# Substitutions in a nanobody against a Mucilaginibacter sigma24 family protein

The surface this nanobody covered was helical, with an aromatic patch of phenylalanine, tyrosine and tryptophan alongside several acidic side chains. It belonged to a DNA-directed RNA polymerase specialized sigma24 family protein from Mucilaginibacter, possibly a single domain of it. All structures and outcomes here were model predictions, untested by experiment.

Target sequence: MDRDAFDTIYKSYWLPIYNSAFKRLFDPQKASEITQEAFFQLWLSKEQVNAEDVIIFLLKAVRNEVVMLMKKECIYIINPPRMLFEHLPLPGAN

Starting nanobody: QVQLQESGGGLVQAGGSLRLSCAASGRTFSDYPMGWFRQAPGKEREFVAAVFGSASYAYYADSVKGRFTISRDNAKNTVFLQMNSLKPEDTAVYYCAGRSYGGRFISAEGYDYWGKGTQVTVSS

Structure prediction before any mutation:
């Protein structure tokens, strides 16, 4: 994936990916941080990730970061986000 | 392999501005995410700002958003931090850092390459 393709993806999908994180966290600052981290990870892997796999990559990165955050805060045990994950397989949290 | 050298620090009055520079030597760093951290005496090193690629996408700590601007010049292998509306609480040693693996971009452990730091002192 080249630089121009990355710029287009960032501009087009930042908000949808942010909304995915926000729906799980209900915390705008943490959702923003996790979204930006997902795009940093995509940037580091941009030579290996095909354009057709980019959205899957970003959603997996967000899911992993959300799961790790919830483990640290024990929020996942009290309020698991299972309804928001019906269309995406969970990574086997815990 | 990669060496980072900060410059541009100094003493400035509150409300003033400084521009920090970070020159990278060694490998091309155009693909590396780059960041700025700062550490006041007796405190932990804290995230200030990060940018990746020639696309100049940046993210800022809430405490500096709207006042600081990170940018990069890949042709010169240099990252800049423009600091405006400086406050005494911005007083710290500022470190340039480069990321290549692991961790998170807001955490020092997510960066593998560090400069020696440059002192910024803001008097009231």
């Amino acid at each position: 994936m080249d630089r121009d393709a990355f710029d287009t993806i960032y501009k087009s999908y930042w908000l949808p990916i942010y909304n995915s994180a926000f729906k799980r966290l209900f915390d705008p600052q943490k959702a923003s941080e996790i979204t930006q981290e997902a795009f940093f990870q995509l940037w580091l892997s941009k030579e290996q990730v095909n354009a057709e796999d980019v959205i899957i990559f970003l959603l997996k990165a967000v899911r992993n970061e959300v799961v790790m955050l919830m483990k640290k805060e024990c929020i996942y045990i009290i309020n698991p986000p299972r309804m928001l994950f019906e269309h995406l397989p969970l990574p086997g949290a815990n | 392999q990669v060496q980072l050298q900060e410059s541009g620090g100094g003493l400035v009055q509150a409300g003033g501005s400084l521009r920090l520079s970070c020159a990278a030597s060694g490998r091309t760093f155009s693909d590396y995410p780059m960041g700025w951290f700062r550490q006041a005496p007796g405190k932990e090193r804290e995230f200030v700002a990060a940018v990746f690629g020639s696309a100049s996408y940046a993210y800022y700590a809430d405490s500096v958003k709207g006042r600081f601007t990170i940018s990069r010049d890949n042709a010169k292998n240099t990252v800049f931090l423009q600091m405006n509306s400086l406050k005494p609480e911005d007083t710290a040693v500022y470190y340039c850092a480069g990321r290549s693996y692991g961790g998170r971009f807001i955490s020092a452990e997510g960066y593998d390459y560090w400069g020696k730091g440059t002192q910024v002192t803001v008097s009231s």

Numbering ran sequentially along each chain, without an antibody scheme. Initially, binder Pro33 in CDR1, Phe52 in CDR2 and Phe105 in CDR3 gathered around target Phe40, while binder Asp31, Arg99 and Arg104 formed salt bridges with target Lys46, Glu37 and Glu65, respectively. Each step made substitutions in the parent, meaning the best binder so far.

## Step 1: Pro33Phe and Gly53Ile

Phenylalanine went in place of Pro33, which rested on target Phe40, and isoleucine in place of CDR2 Gly53, which grazed target Trp43. Relative to the parent, this made a poorer predicted binder, and it was dropped. No reliable pose emerged. Either larger side chain may have crowded the aromatic patch.

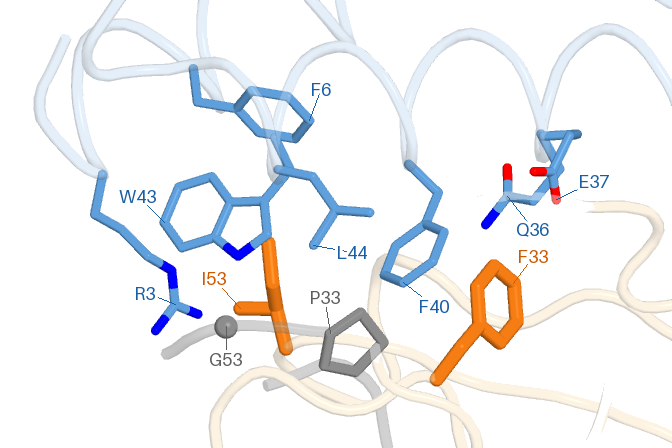
Gly53Ile and Pro33Phe, with old side chains gray, new ones orange, and target residues including Phe40 and Trp43 blue. Each close-up shows one of several predicted models, with close polar atoms joined by dashes; the text follows the consensus of the predictions, so the two can differ.

## Step 2: Ala58Ile and Tyr59Ser

CDR2 received isoleucine in place of Ala58, which brushed target Gln36, and serine in place of Tyr59, which lay across target Ser32, Glu33 and Gln36. The variant was expected to bind far worse, so the parent stayed. Its placement was uncertain, but serine was probably too short to cover that stretch of helix.

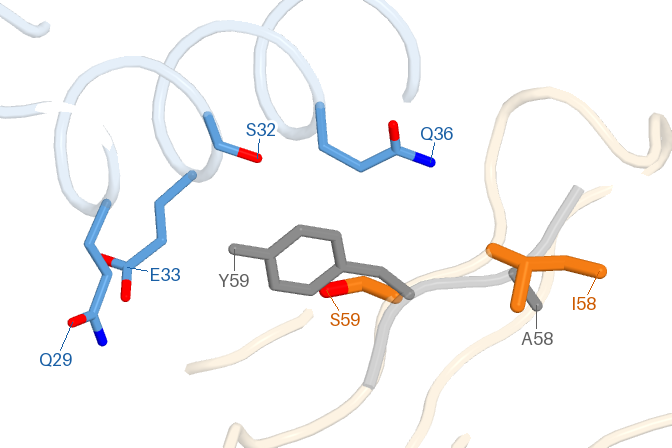
Tyr59Ser and Ala58Ile overlaid on the parent's pose, with target Ser32, Glu33 and Gln36.

## Step 3: Phe52Val and Ser100Trp

Valine went in place of Phe52, which nestled against target Phe6, Phe40 and Trp43, and tryptophan in place of CDR3 Ser100, which had no lasting contact. Next to the parent, this variant bound far worse in the model and was discarded. It found no convincing pose. Valine may have failed to span the three target rings, though the bulky tryptophan could also have interfered.

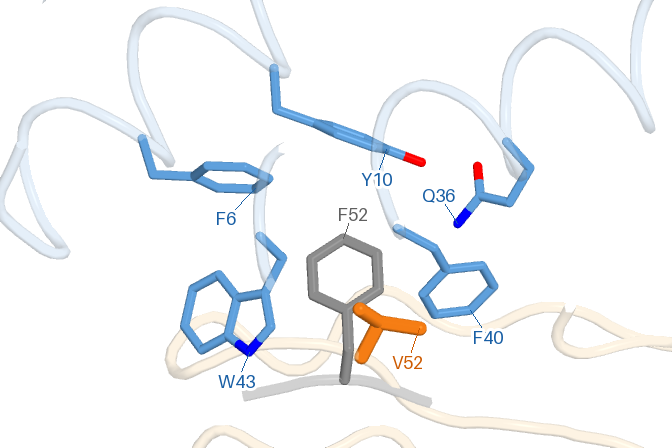
Phe52Val overlaid on the parent's pose, with target Phe6, Phe40 and Trp43.

## Step 4: Val51Ile and Arg99Lys

This step put isoleucine in place of CDR2 Val51, which lacked a steady contact, and lysine in place of Arg99, the partner of target Glu37. The pair made a much poorer predicted binder than the parent and was not kept. Both substitutions were conservative, and with no dependable pose, contacts could not explain the loss.

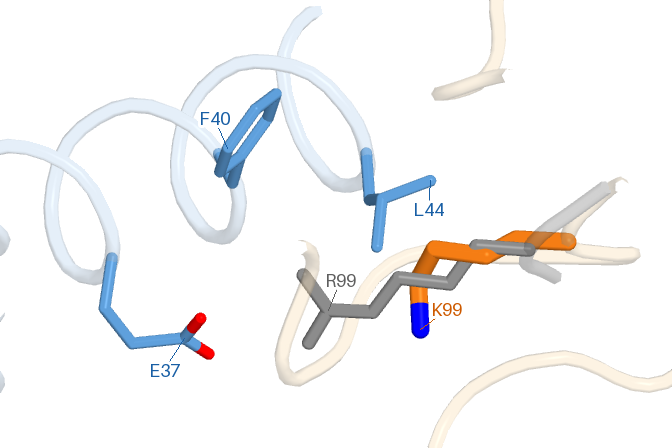
Arg99Lys overlaid on the parent's pose, with target Glu37, Phe40 and Leu44.

## Step 5: Ala55Ser and Arg99Phe

Serine went in place of CDR2 Ala55, which had no regular target partner, and phenylalanine in place of Arg99, which paired with target Glu37. Predicted binding was far worse, and the parent remained. The model could not place this variant confidently, leaving it unclear which substitution was responsible.

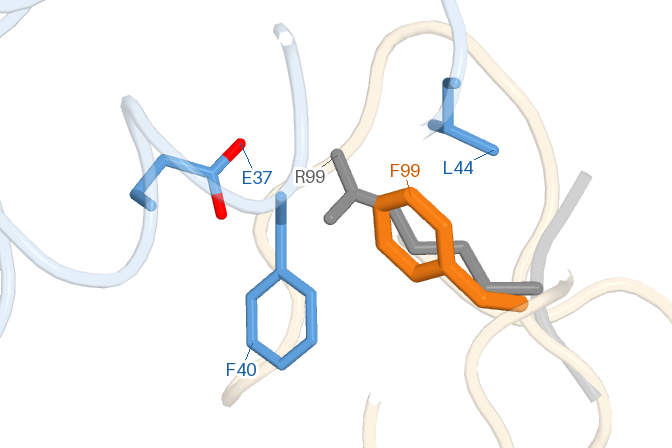
Arg99Phe overlaid on the parent's pose, with target Glu37, Phe40 and Leu44.

## Step 6: Ser30Phe and Tyr59Val

Phenylalanine went in place of CDR1 Ser30, which made no stable contact, and valine in place of Tyr59, which covered target Ser32, Glu33 and Gln36. Beside the parent, the variant was computed to bind much worse and was set aside. Its pose was unresolved. As in step 2, removing the broad tyrosine ring was a plausible cause.

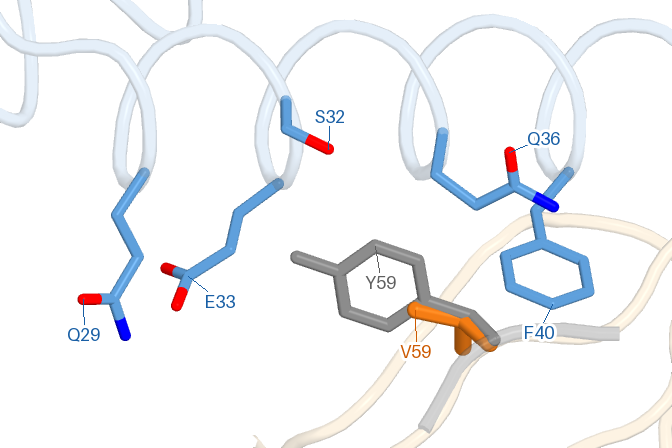
Tyr59Val overlaid on the parent's pose, with target Ser32, Glu33 and Gln36.

## Step 7: Tyr57Phe and Arg99His

Phenylalanine went in place of CDR2 Tyr57, which hydrogen-bonded to target Asp7 and leaned on target Tyr10, and histidine in place of Arg99, which bridged to target Glu37. This made a far poorer predicted binder, so the parent stood. No trustworthy pose resulted. Phenylalanine lacked the hydroxyl to bond with Asp7, which may have mattered, but histidine's share was unknown.

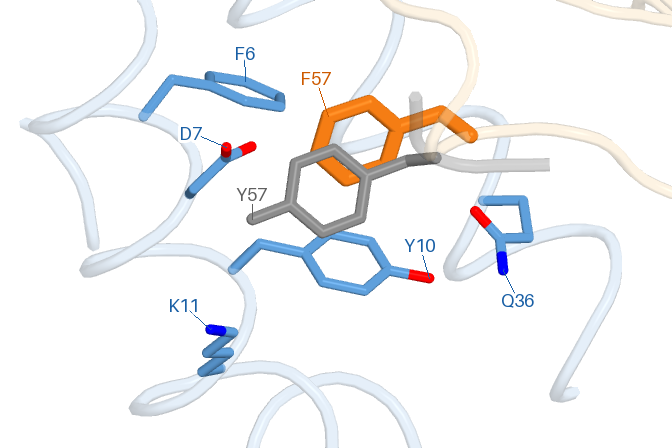
Tyr57Phe with target Phe6, Asp7 and Tyr10.

## Step 8: Phe52Asp and Tyr59Phe

Aspartate went in place of Phe52, which sat among target Phe6, Phe40 and Trp43, and phenylalanine in place of Tyr59, which lay along target Ser32, Glu33 and Gln36. The variant was expected to bind far worse than the parent and was dropped. Its contacts were uncertain, but burying a carboxylate among aromatic rings would probably have been costly, since it meant shedding water without gaining a countercharge.

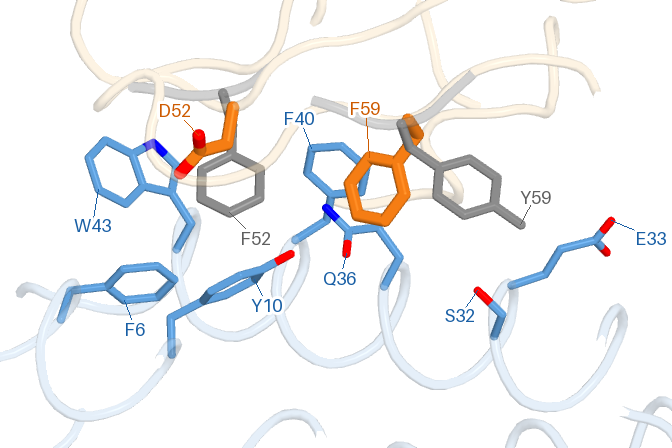
Tyr59Phe and Phe52Asp overlaid on the parent's pose, with target Glu33, Phe40 and Trp43.

## Step 9: Pro33Arg and Arg104Ile

Arginine went in place of Pro33, which touched target Phe40, and isoleucine in place of CDR3 Arg104, which paired with target Glu65. Next to the parent, the variant bound far worse in the model and was abandoned. It had no clear pose. Bulk and charge beside Phe40, the missing salt bridge, or both could have accounted for this.

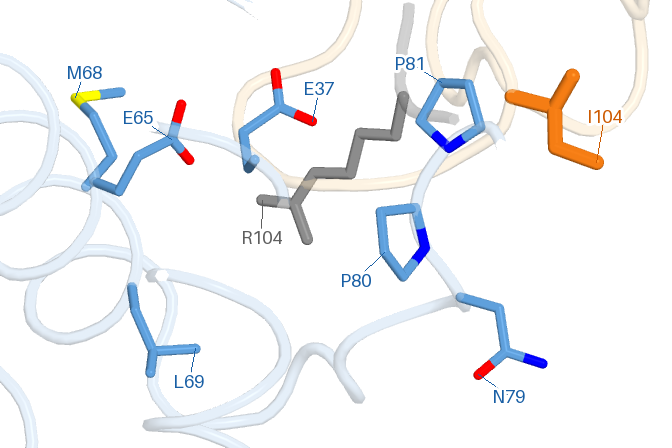
Arg104Ile with target Glu37, Glu65 and Met68.

## Step 10: Ser54Gly and Tyr57Phe

CDR2 received glycine in place of Ser54, which skimmed target Arg3, and phenylalanine in place of Tyr57, which engaged target Asp7 and Tyr10. These made a poorer predicted binder, and the parent was retained. The pose was again doubtful. Suspicion returned to the missing hydroxyl, although glycine might also have loosened the loop.

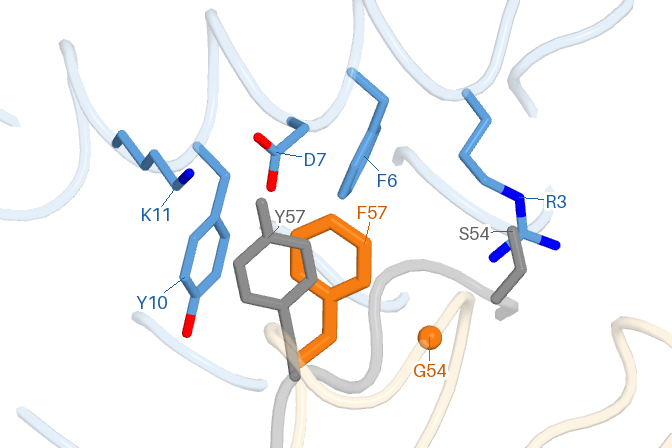
Tyr57Phe and Ser54Gly with target Arg3, Asp7 and Tyr10.

## Step 11: Ser56Asp and Asp112Ala

Aspartate went in place of CDR2 Ser56 and alanine in place of CDR3 Asp112. Neither old residue touched the target consistently. The variant was predicted to bind better and became the parent.

The pose shifted, and binder Pro33 gained contact with target Trp43. Binder Asp56 formed a salt bridge with target Lys11, despite lying near the like-charged target Asp7, while binder Ala112 made no steady contact. The bridge or the repositioning may have helped, but neither substitution was tried alone.

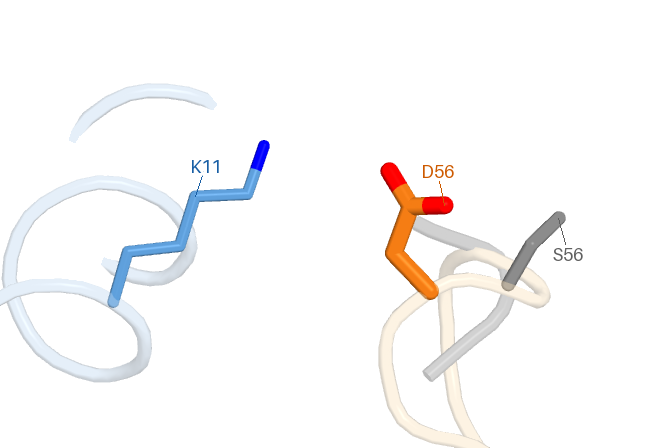
Ser56Asp with target Lys11, the old binder overlaid on the new pose.

## Step 12: Arg99Phe and Ile106Leu

CDR3 received phenylalanine in place of Arg99, still paired with target Glu37, and leucine in place of Ile106, which only brushed target Glu33. Next to the parent, this variant bound better in the model, and both substitutions were carried forward.

Binder Phe99 settled against target Phe40. Binder Leu106 lay against target Glu33 and Glu37, with a backbone hydrogen bond to the latter. Packing was lost between binder Phe52 and target Phe39, and between binder Phe105 and target Glu37. The new contacts apparently outweighed these losses and the salt bridge. Since Phe99 had also appeared in the unsuccessful step 5, the accompanying substitution or the changed parent probably mattered.

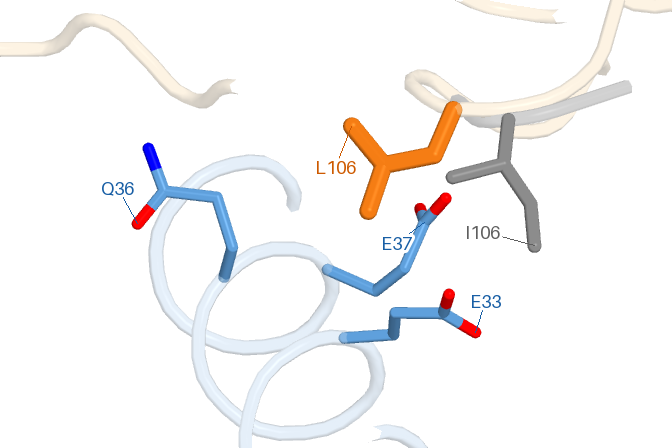
Ile106Leu with target Glu33, Gln36 and Glu37.

## Step 13: Asp31Lys and Phe99Met

Lysine went in place of Asp31, by now bridged to target Arg3, and methionine in place of Phe99, which rested on target Phe40. Relative to the parent, this made a far poorer predicted binder, and it was dropped.

Binder Lys31 merely grazed target Trp43, and binder Pro33 lost its packing there, while binder Met99 still met target Phe40. Reversing the charge near Arg3 was a likely cause, though methionine may also have fitted less well than a flat ring.

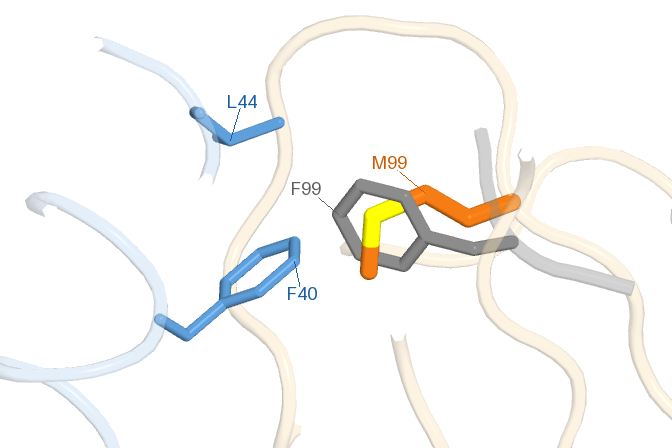
Phe99Met with target Phe40 and Leu44.

## Step 14: Asp31Trp and Phe52Asn

Tryptophan went in place of Asp31, the partner of target Arg3, and asparagine in place of Phe52, which contacted target Phe6, Phe40 and Trp43. The variant was expected to bind far worse, so the parent stayed. No reliable pose was found, plausibly because a salt bridge and central aromatic packing were removed together.

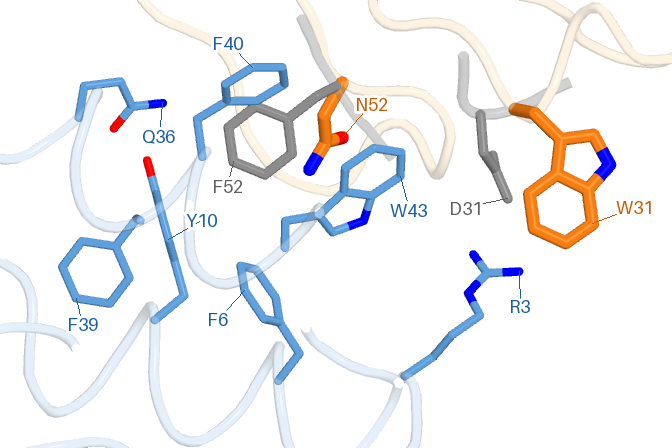
Phe52Asn and Asp31Trp overlaid on the parent's pose, with target Arg3, Phe6, Phe40 and Trp43.

## Step 15: Phe52Leu and Tyr57Phe

Leucine went in place of Phe52, on the target's aromatic patch, and phenylalanine in place of Tyr57, which lay against target Phe6, Asp7 and Tyr10 and hydrogen-bonded to Asp7. Beside the parent, the variant was computed to bind much worse and was discarded. Its placement was uncertain. Hydrophobic character alone seemed insufficient at one or both positions.

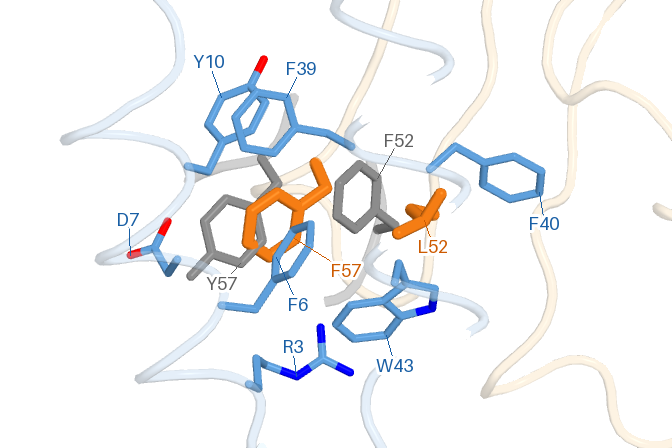
Tyr57Phe and Phe52Leu with target Phe6, Asp7, Tyr10 and Phe40.

## Step 16: Asp56Ser and Tyr57Arg

Serine returned in place of Asp56, which no longer held a steady contact, and arginine went in place of Tyr57, which engaged target Phe6, Asp7 and Tyr10. This made a far poorer predicted binder, leaving the parent unchanged. No convincing pose emerged. Although arginine's charge complemented Asp7, it probably could not reproduce the tyrosine's fit.

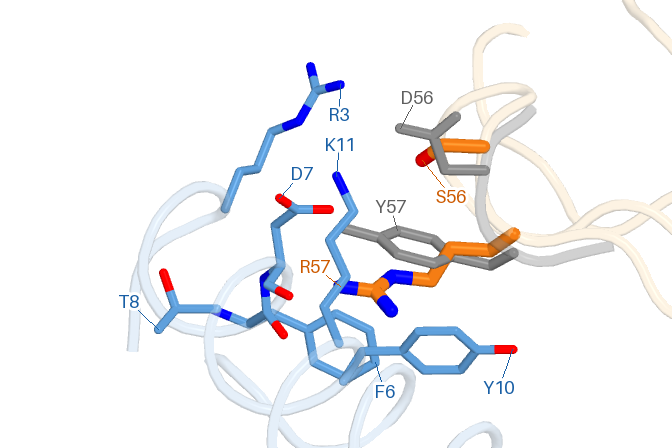
Tyr57Arg and Asp56Ser overlaid on the parent's pose, with target Asp7, Tyr10 and Lys11.

## The best design and what the predictions favored

The best design came from step 12 and carried Asp56, Phe99, Leu106 and Ala112. It was predicted to bind far better than the starting nanobody, with moderate confidence in its interface.

Final nanobody: QVQLQESGGGLVQAGGSLRLSCAASGRTFSDYPMGWFRQAPGKEREFVAAVFGSADYAYYADSVKGRFTISRDNAKNTVFLQMNSLKPEDTAVYYCAGFSYGGRFLSAEGYAYWGKGTQVTVSS

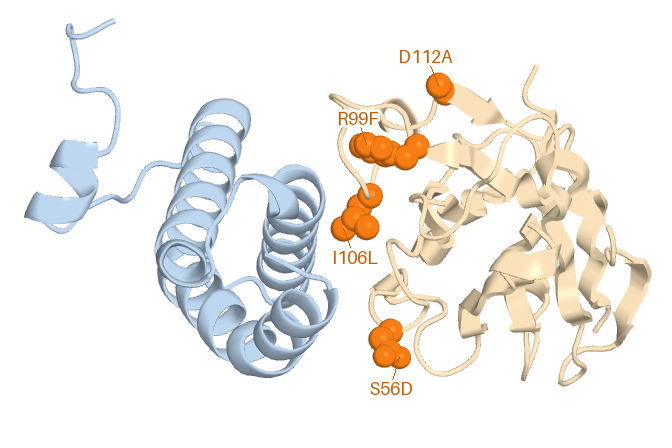
The final complex, with the target pale blue, the binder pale orange and side chains that differ from the start as orange spheres.

The predictions favored rings around target Phe40, supplied by binder Pro33, Phe52, Phe99 and Phe105, with Phe52 also reaching target Phe6 and Trp43. They favored two binder tyrosines that combined packing with hydrogen bonds: Tyr57 bonded to target Asp7, and Tyr59 to target Ser32 and the backbone of target Glu33.

Around that core, the preferred design matched charges, pairing binder Asp31 with target Arg3 and binder Arg104 with target Glu65. Binder Phe105 and Leu106 held target Glu37 through backbone hydrogen bonds, the leucine added packing along that helix, and binder framework residue Asp62 touched target Gln29.

Because substitutions came in pairs, each positional preference remained an inference. On that footing, the predictions favored keeping binder position 31 acidic, 33 compact, 52 aromatic and 104 basic, with tyrosines at 57 and 59, and phenylalanine at 99 together with leucine at 106. They argued against bulk at 33, aliphatic or polar replacements at 52, and stripping either tyrosine of its ring or hydroxyl.